A phenylalanine sits at the start of a helix on this target, with a second one a turn along and charged residues around the edges of the patch. The target is a 4Fe-4S ferredoxin-type domain-containing protein from Nitrospirota, possibly just one domain of it, and the binder is a 70-residue minibinder.

Target: MTDKKERNTGDIIQEAGSLSCPVQKAAYYMDAFLKELMCGRCFPCAFGTYEAAIILQKIISGNAATADIDALRRIADVMLTASRCKKGRETAQFMAELLKSETFPEHVEGRCPARECISFIEYRIIPEKCILCGECMKVCRYNAVAGEKKVAYLSGYLPFEIVSKRCTQCGECMKVCPNDAIIIVDKRELAEEIADRQHYARP

Starting binder: SDDERERMIEVMISLLRRAYGRGDEDARQLKALEKYLRQMPDEELFRWYKRMLKKPDPFGLNRADAFDAD

Co-folded model of the target and the binder:
């Protein structure tokens, strides 16, 4: 046991401030609270925070429904009222404040506006910017980049493409692209863009 | 069923009432807890019910420091 630099609720809230997504902030906070601060002495904290952590992971993974957000609101409310310690009430206050954000319903609708929840995003190569250099393919440890490196005497090459099933969203390909052709996009917005192109291109 | 749901809620409230004292603050907290239990969908309620029954002292409320001391 060390008594050096154990985090309090304020420290964890401050650390969560480095995240942009309120859902990610809530999940970060709840994980840390459960591991380090939750004492287990009362019903709202002992069961409410575990349930909240499970629900937050459902939201992050894109598997949540509106009822899950309602459940989080009920947990925050009961912890504000019935938690028996200051740390539990502070947790509830932080959760209640985050839950005011429209981003929670937006995650149920399939969007992460901050683009931090990896289940809601993809890395995409902008076709017009791809110069077929192959640097992204070379750096990818997961073989997620599909395509053929350009050979000068041939033509008709297609832009490189990122295979989402293999992509771990590590970002290494974006760092090495010499023409900034790789961006992070919302999966739902990308799907709508593709559908619009197919519809618009009808003969 | 509604009857089965009501029986589960009554068991859970009974367990909570034994853990929470009889003062005015405890009564207010128990009312909030009952409201919370009654708002739960069936699947969520069943999970909590099973969790409460699996531990002889699910909240550690028989320990001297379970709540701010009386």
């Amino acid at each position: 046991m060390t008594d050096k630099k154990e985090r309090n609720t304020g420290d964890i809230i401050q650390e969560a401030g480095s995240l942009s997504c309120p859902v990610q902030k809530a999940a970060y906070y709840m994980d840390a609270f459960l591991k380090e601060l939750m004492c287990g002495r009362c019903f709202p904290c002992a069961f409410g925070t575990y349930e909240a952590a499970i629900i937050l992971q459902k939201i992050i993974s894109g598997n949540a429904a509106t009822a899950d957000i309602d459940a989080l609101r009920r947990i925050a409310d009961v912890m504000l009222t019935a938690s028996r310690c200051k740390k539990g009430r502070e947790t509830a206050q932080f959760m209640a404040e985050l839950l005011k954000s429209e981003t929670f319903p937006e995650h149920v609708e399939g969007r992460c506006p901050a683009r931090e929840c990896i289940s809601f995003i993809e890395y995409r190569i902008i076709p017009e910017k791809c110069i077929l250099c192959g640097e992204c393919m070379k750096v990818c440890r997961y073989n997620a980049v599909a395509g053929e490196k350009k050979v000068a005497y041939l033509s008709g090459y297609l832009p490189f493409e990122i295979v989402s099933k293999r992509c771990t969203q590590c970002g290494e390909c974006m760092k090495v692209c010499p023409n900034d052709a790789i961006i992070i996009v919302d999966k739902r917005e990308l799907a709508e863009e593709i559908a619009d192109r197919q519809h618009y291109a009808r003969p | 069923s509604d009857d089965e749901r009501e029986r589960m809620i009554e068991v859970m409230i009974s367990l909570l009432r034994r853990a929470y004292g009889r003062g005015d603050e405890d009564a207010r907290q128990l009312k909030a807890l009952e409201k919370y239990l009654r708002q739960m969908p069936d699947e969520e309620l069943f999970r909590w019910y099973k969790r409460m029954l699996k531990k002889p002292d699910p909240f550690g409320l028989n320990r001297a420091d379970a709540f701010d001391a009386d």

Every structure and binding change here is computed, not measured. Mutations are always in the binder, and each mutant is compared with the current lead, initially the starting design.

## Arg51 to Gly, Phe67 to Glu

Binder Arg51 rests on target Phe47, while Phe67, in a loop, lies against target Cys42 and Arg84. With both mutations, the binder likely ranks alongside the current lead, which stays. Neither new residue keeps a steady contact, so the old ones seem dispensable.

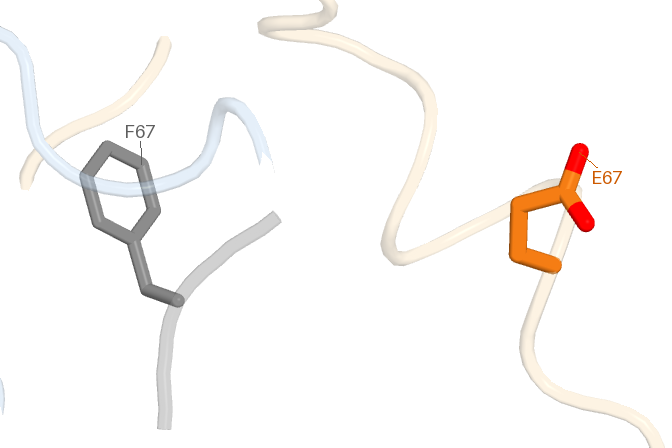
Phe67 to Glu, with the old binder laid onto the new pose and no target residue near enough to draw; close-ups show old side chains gray, new ones orange and target residues blue. Here and below, any dashes link polar atoms that lie close in one sampled model; only those that persist from model to model count as bonds in the text.

## Arg51 to Gln, Phe59 to Trp

Arg51 changes again, along with loop residue Phe59, which grazes target Arg41. The pair looks binding-neutral in the prediction and is dropped. The pose shifts, Gln51 stays on target Phe47, and Trp59 reaches target Phe43, to no apparent net benefit.

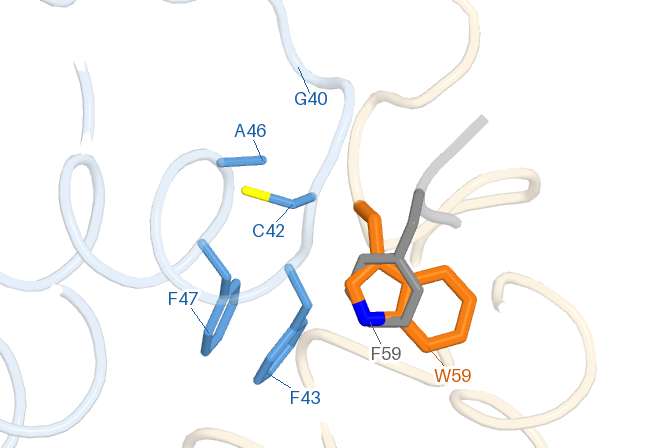
Phe59 to Trp, near target Cys42, Phe43 and Phe47.

## Met40 to Asp, Asp65 to Gln

Neither of these binder loop residues holds a steady target contact. The computed verdict is an impaired binder, so the lead stands. The mutant cannot be placed with confidence, and the old contacts don't explain why.

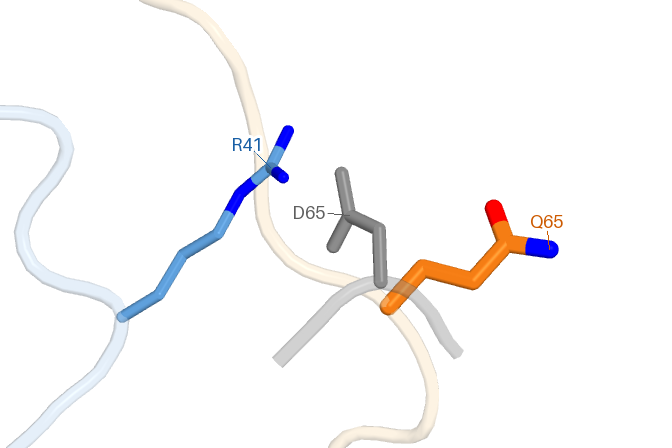
Asp65 to Gln, laid onto the earlier pose near target Arg41.

## Trp48 to Leu

Trp48, on the binder's third helix, covers target Phe43, Phe47, Gly48 and Glu51. In silico, affinity improves, and this mutant becomes the current lead. Leu48 touches only the two phenylalanines, and the pose shifts. A smaller side chain may let the helix settle more comfortably against them.

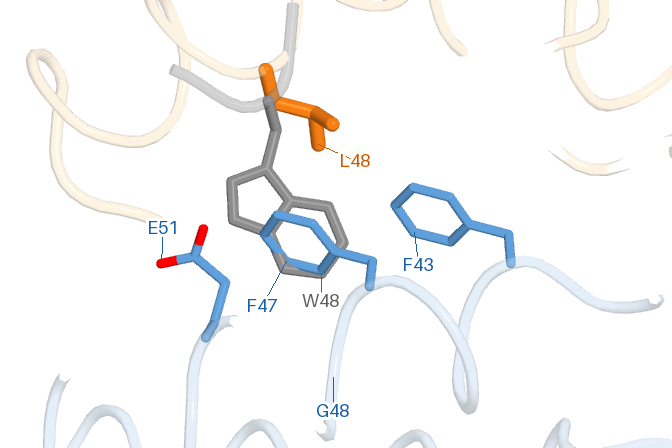
Trp48 to Leu, beside target Phe43, Phe47, Gly48 and Glu51.

## Tyr36 to Arg, Gln39 to Lys

On the binder's second helix, Tyr36 lies against target Phe47, Arg74, Ile75 and Val78, and Gln39 also meets Arg74. With these mutations, the binder likely ranks far below the lead, and both are discarded. No reliable pose emerges. Losing a ring from a largely hydrophobic patch while adding two positive charges near target Arg74 could explain the drop.

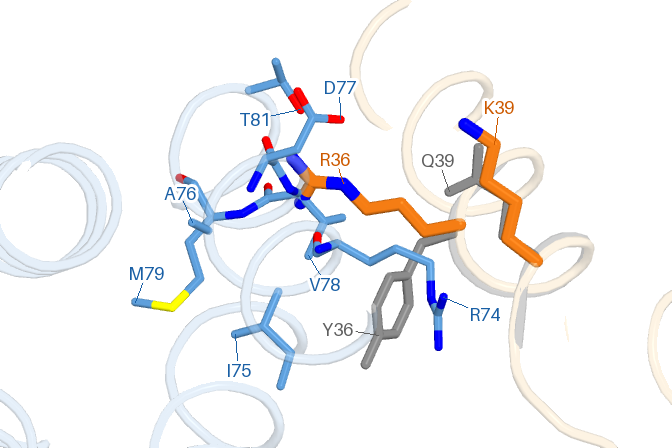
Tyr36 to Arg and Gln39 to Lys, laid onto the earlier pose near target Arg74, Ile75 and Val78.

## Arg51 to Tyr

In the current lead, Arg51 touches target Phe47 and forms a salt bridge with target Glu51. The swap seems to leave predicted binding unchanged and is not kept. Tyr51 holds on to Phe47 without the bridge, suggesting that this charge pair is optional.

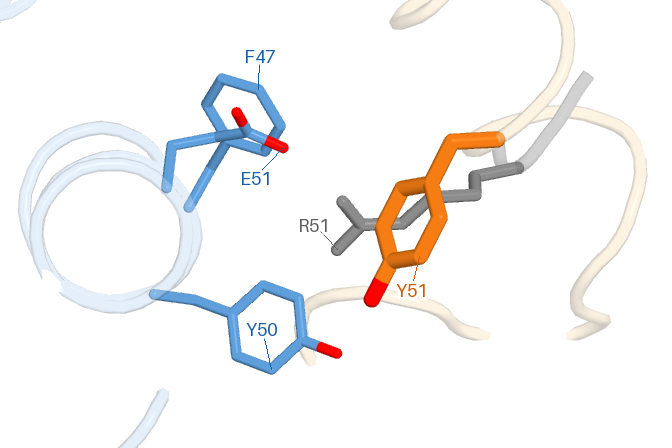
Arg51 to Tyr, beside target Phe47, Tyr50 and Glu51.

## Tyr20 to Arg, Gln29 to Met

Binder Tyr20 brushes target Pro44, and Gln29 sits on target Ala82. The model's verdict is a weaker binder, leaving the lead in place. The pose becomes uncertain. Arg20 may be unwelcome near target Arg84, or Gln29's polar tip may be missed, but the two effects can't be separated.

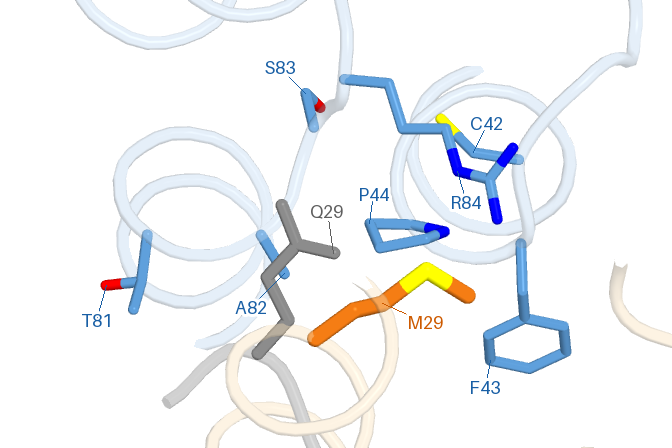
Gln29 to Met, near target Thr81, Ala82 and Arg84.

## Tyr20 to Ile

This time Tyr20, with its light touch on target Pro44, changes alone. Computed affinity is on par with the lead, which is retained. In a shifted pose, Ile20 and Ala19 reach target Phe43 while Leu48 leaves it, and Gln39 loses target Arg74. Gains and losses appear to cancel.

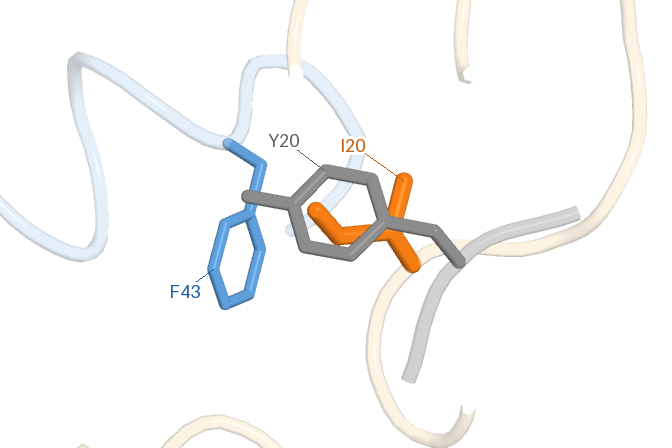
Tyr20 to Ile, beside target Phe43, with the old binder laid onto the new pose.

## Tyr36 to Trp, Glu44 to Met

Tyr36 contacts target Phe47, Arg74, Ile75 and Val78, while Glu44 only skims target Ala71 and Arg74. With this pair, the binder likely ranks above the lead, and both mutations carry forward. Trp36 keeps the tyrosine's partners and adds target Phe43 and Gly48, and Met44 settles against target Glu51. The larger ring may fill the hydrophobic patch better, and losing an acid near Glu51 may also help.

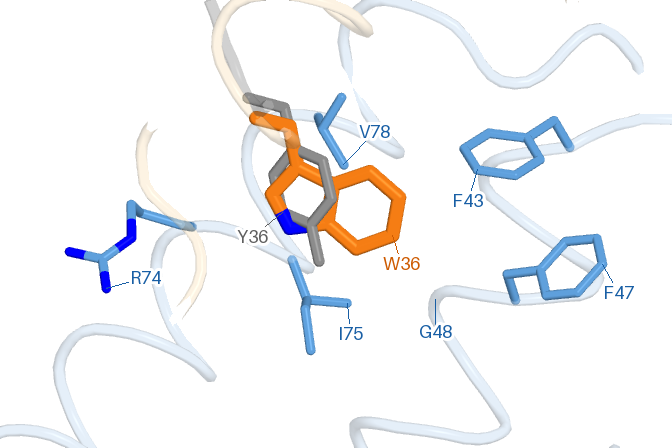
Tyr36 to Trp, among target Phe43, Phe47, Gly48, Arg74, Ile75 and Val78.

## Val11 to Ala, Asp24 to Glu, Arg51 to Tyr

Val11 and Asp24 have no lasting target contacts, and Arg51 now lies on target Phe47 and Tyr50. The trio appears neutral for predicted binding and is set aside. Ala11 and Glu24 stay off the interface, and Tyr51 keeps Phe47. Binder Met44 gains that ring while Met52 loses both target phenylalanines, perhaps an even trade.

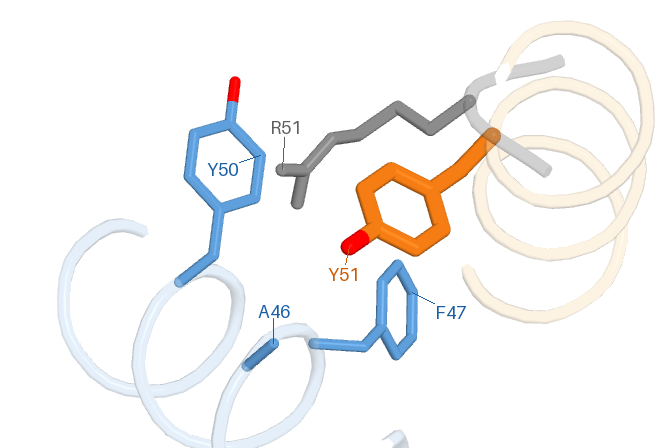
Arg51 to Tyr, near target Ala46, Phe47 and Tyr50.

## Leu15 to Ser, Arg28 to Lys, Leu33 to Met

Leu15 has no steady partner, Arg28 grazes target Thr81, and Leu33 nestles against target Phe43, Pro44 and Ala82. The computed verdict is an equivalent binder, so the lead holds. Ser15 stays out of contact, Lys28 rests on Thr81, and Met33 keeps the leucine's partners, as suits a similarly sized hydrophobic residue.

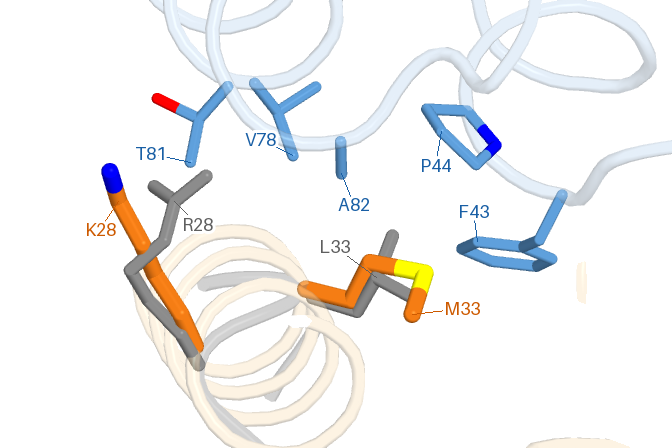
Leu33 to Met and Arg28 to Lys, near target Phe43, Pro44, Thr81 and Ala82.

## Gln29 to Ser, Leu33 to Tyr

Gln29 touches target Ala82 and hydrogen-bonds to target Arg84, with Leu33 a turn away on target Phe43, Pro44 and Ala82. In silico, affinity declines, and the mutant is dropped. Ser29 hardly reaches Ala82 and loses the hydrogen bond. Tyr33 keeps the same neighbors, and binder Tyr20 gains a bond to the target Phe43 backbone. Serine may be too short, or tyrosine too bulky.

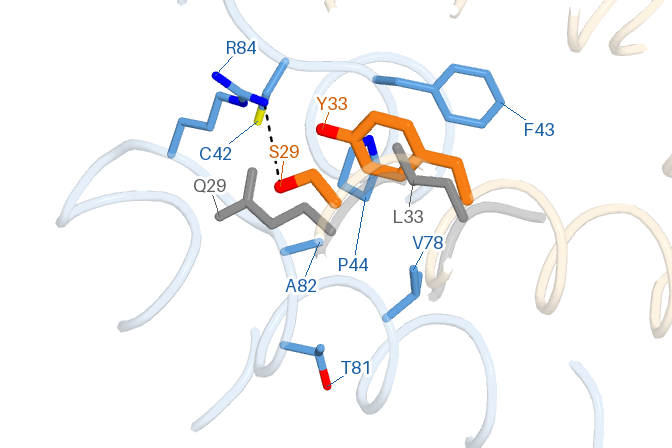
Leu33 to Tyr and Gln29 to Ser, near target Phe43, Pro44, Ala82 and Arg84.

## Leu48 to Gly, Arg51 to Tyr, Phe59 to Ile

All three binder residues touch target Phe47, with Arg51 also on target Tyr50 and Phe59 on target Phe43. With these mutations, the binder likely ranks far above the lead and replaces it.

The pose shifts. Gly48 only brushes the phenylalanines, Ile59 leaves the interface, and Tyr51 covers both rings. Binder Tyr20 and Gln29 gain hydrogen bonds to the backbone of target Ala82 and Thr81, respectively, and Leu33 trades target Phe43 for Val78. Removing bulk may allow a better overall fit. Tyr51 alone was predicted to be neutral earlier, so the gain probably depends on one or both of its companions.

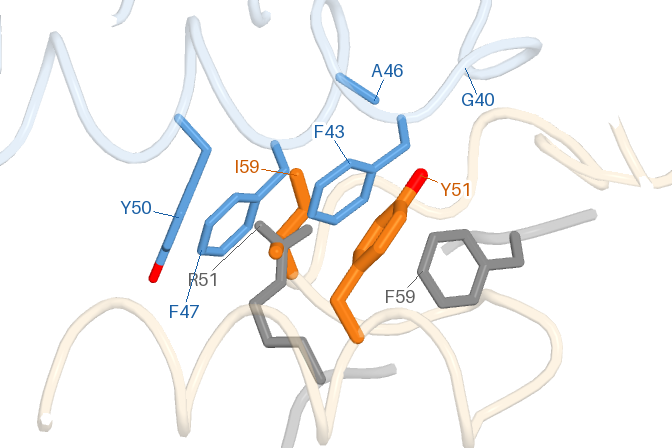
Arg51 to Tyr and Phe59 to Ile, near target Phe43, Phe47 and Tyr50.

## Leu33 to Met

Leu33 now sits against target Pro44, Val78 and Ala82. Methionine again seems binding-neutral in the model, so leucine stays. Met33 loses Val78 but keeps the other two, apparently enough for this position.

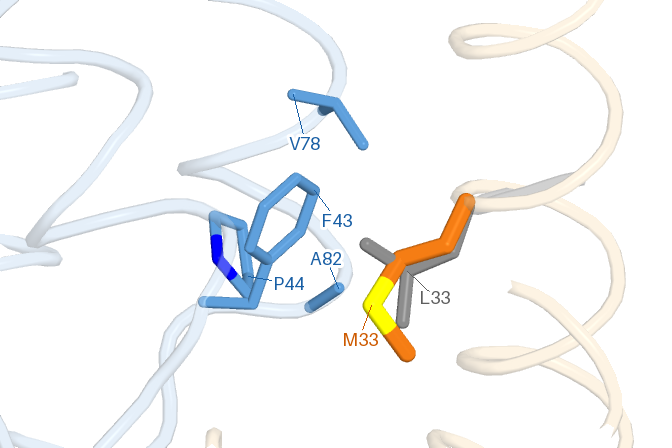
Leu33 to Met, near target Phe43, Pro44, Val78 and Ala82.

## Gln39 to Glu, Pro58 to Leu

Gln39 leans on target Arg74, and loop residue Pro58 has no regular contact. The predicted verdict is an equivalent binder, and the lead is unchanged. Glu39 touches Arg74 without forming a salt bridge. Leu58 meets target Gly40 and Ala46 and makes a backbone hydrogen bond with target Cys42. The contacts don't explain why this brings no gain.

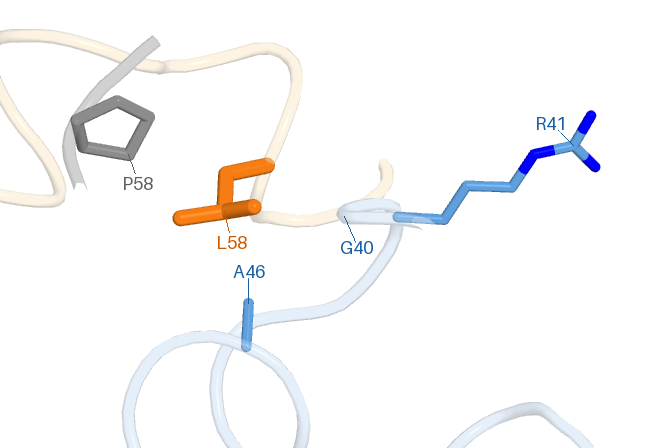
Pro58 to Leu, near target Gly40, Arg41 and Ala46, with the old binder laid onto the new pose.

## What this target wants

The best design carries Trp36, Met44, Gly48, Tyr51 and Ile59. It has a confidently modelled interface and is predicted to bind far better than the start.

Final binder: SDDERERMIEVMISLLRRAYGRGDEDARQLKALEKWLRQMPDEMLFRGYKYMLKKPDPIGLNRADAFDAD

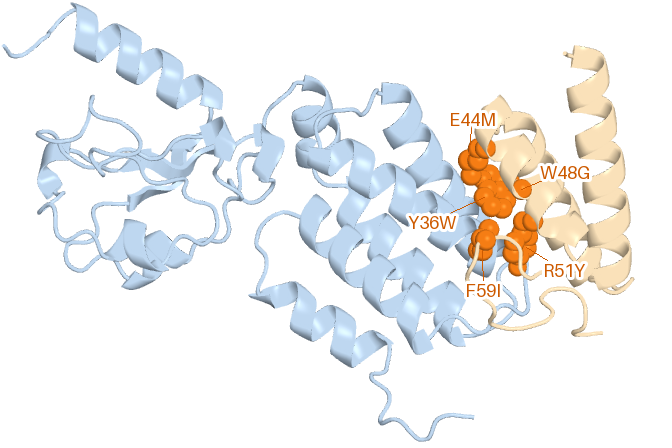
The final complex, with the target pale blue, the binder pale orange and side chains that differ from the start as orange spheres.

The predictions favor hydrophobic cover for target Phe43, Phe47, Ile75 and Val78. In the binder, that means a large aromatic at 36, leucine or methionine at 33, and methionine at 44, with Leu16, Leu37, Met40, Tyr51 and Met52 around the phenylalanines. Position 48 seems to do best when small, while 51 tolerates varied side chains.

The edges are polar. Binder Gln29 bonds to target Thr81 and Arg84, Tyr20 to the target Ala82 backbone, and Asp26 and Arg47 form salt bridges with target Arg84 and Glu51, respectively.

The predictions argue against positive charges at 36 and 39 together, against pairing Asp40 with Gln65, and against replacing Gln29, although each warning comes from double mutants. Extra contacts from binder loop positions 58 and 59 bring no evident reward, and the model appears to value a well-seated core more.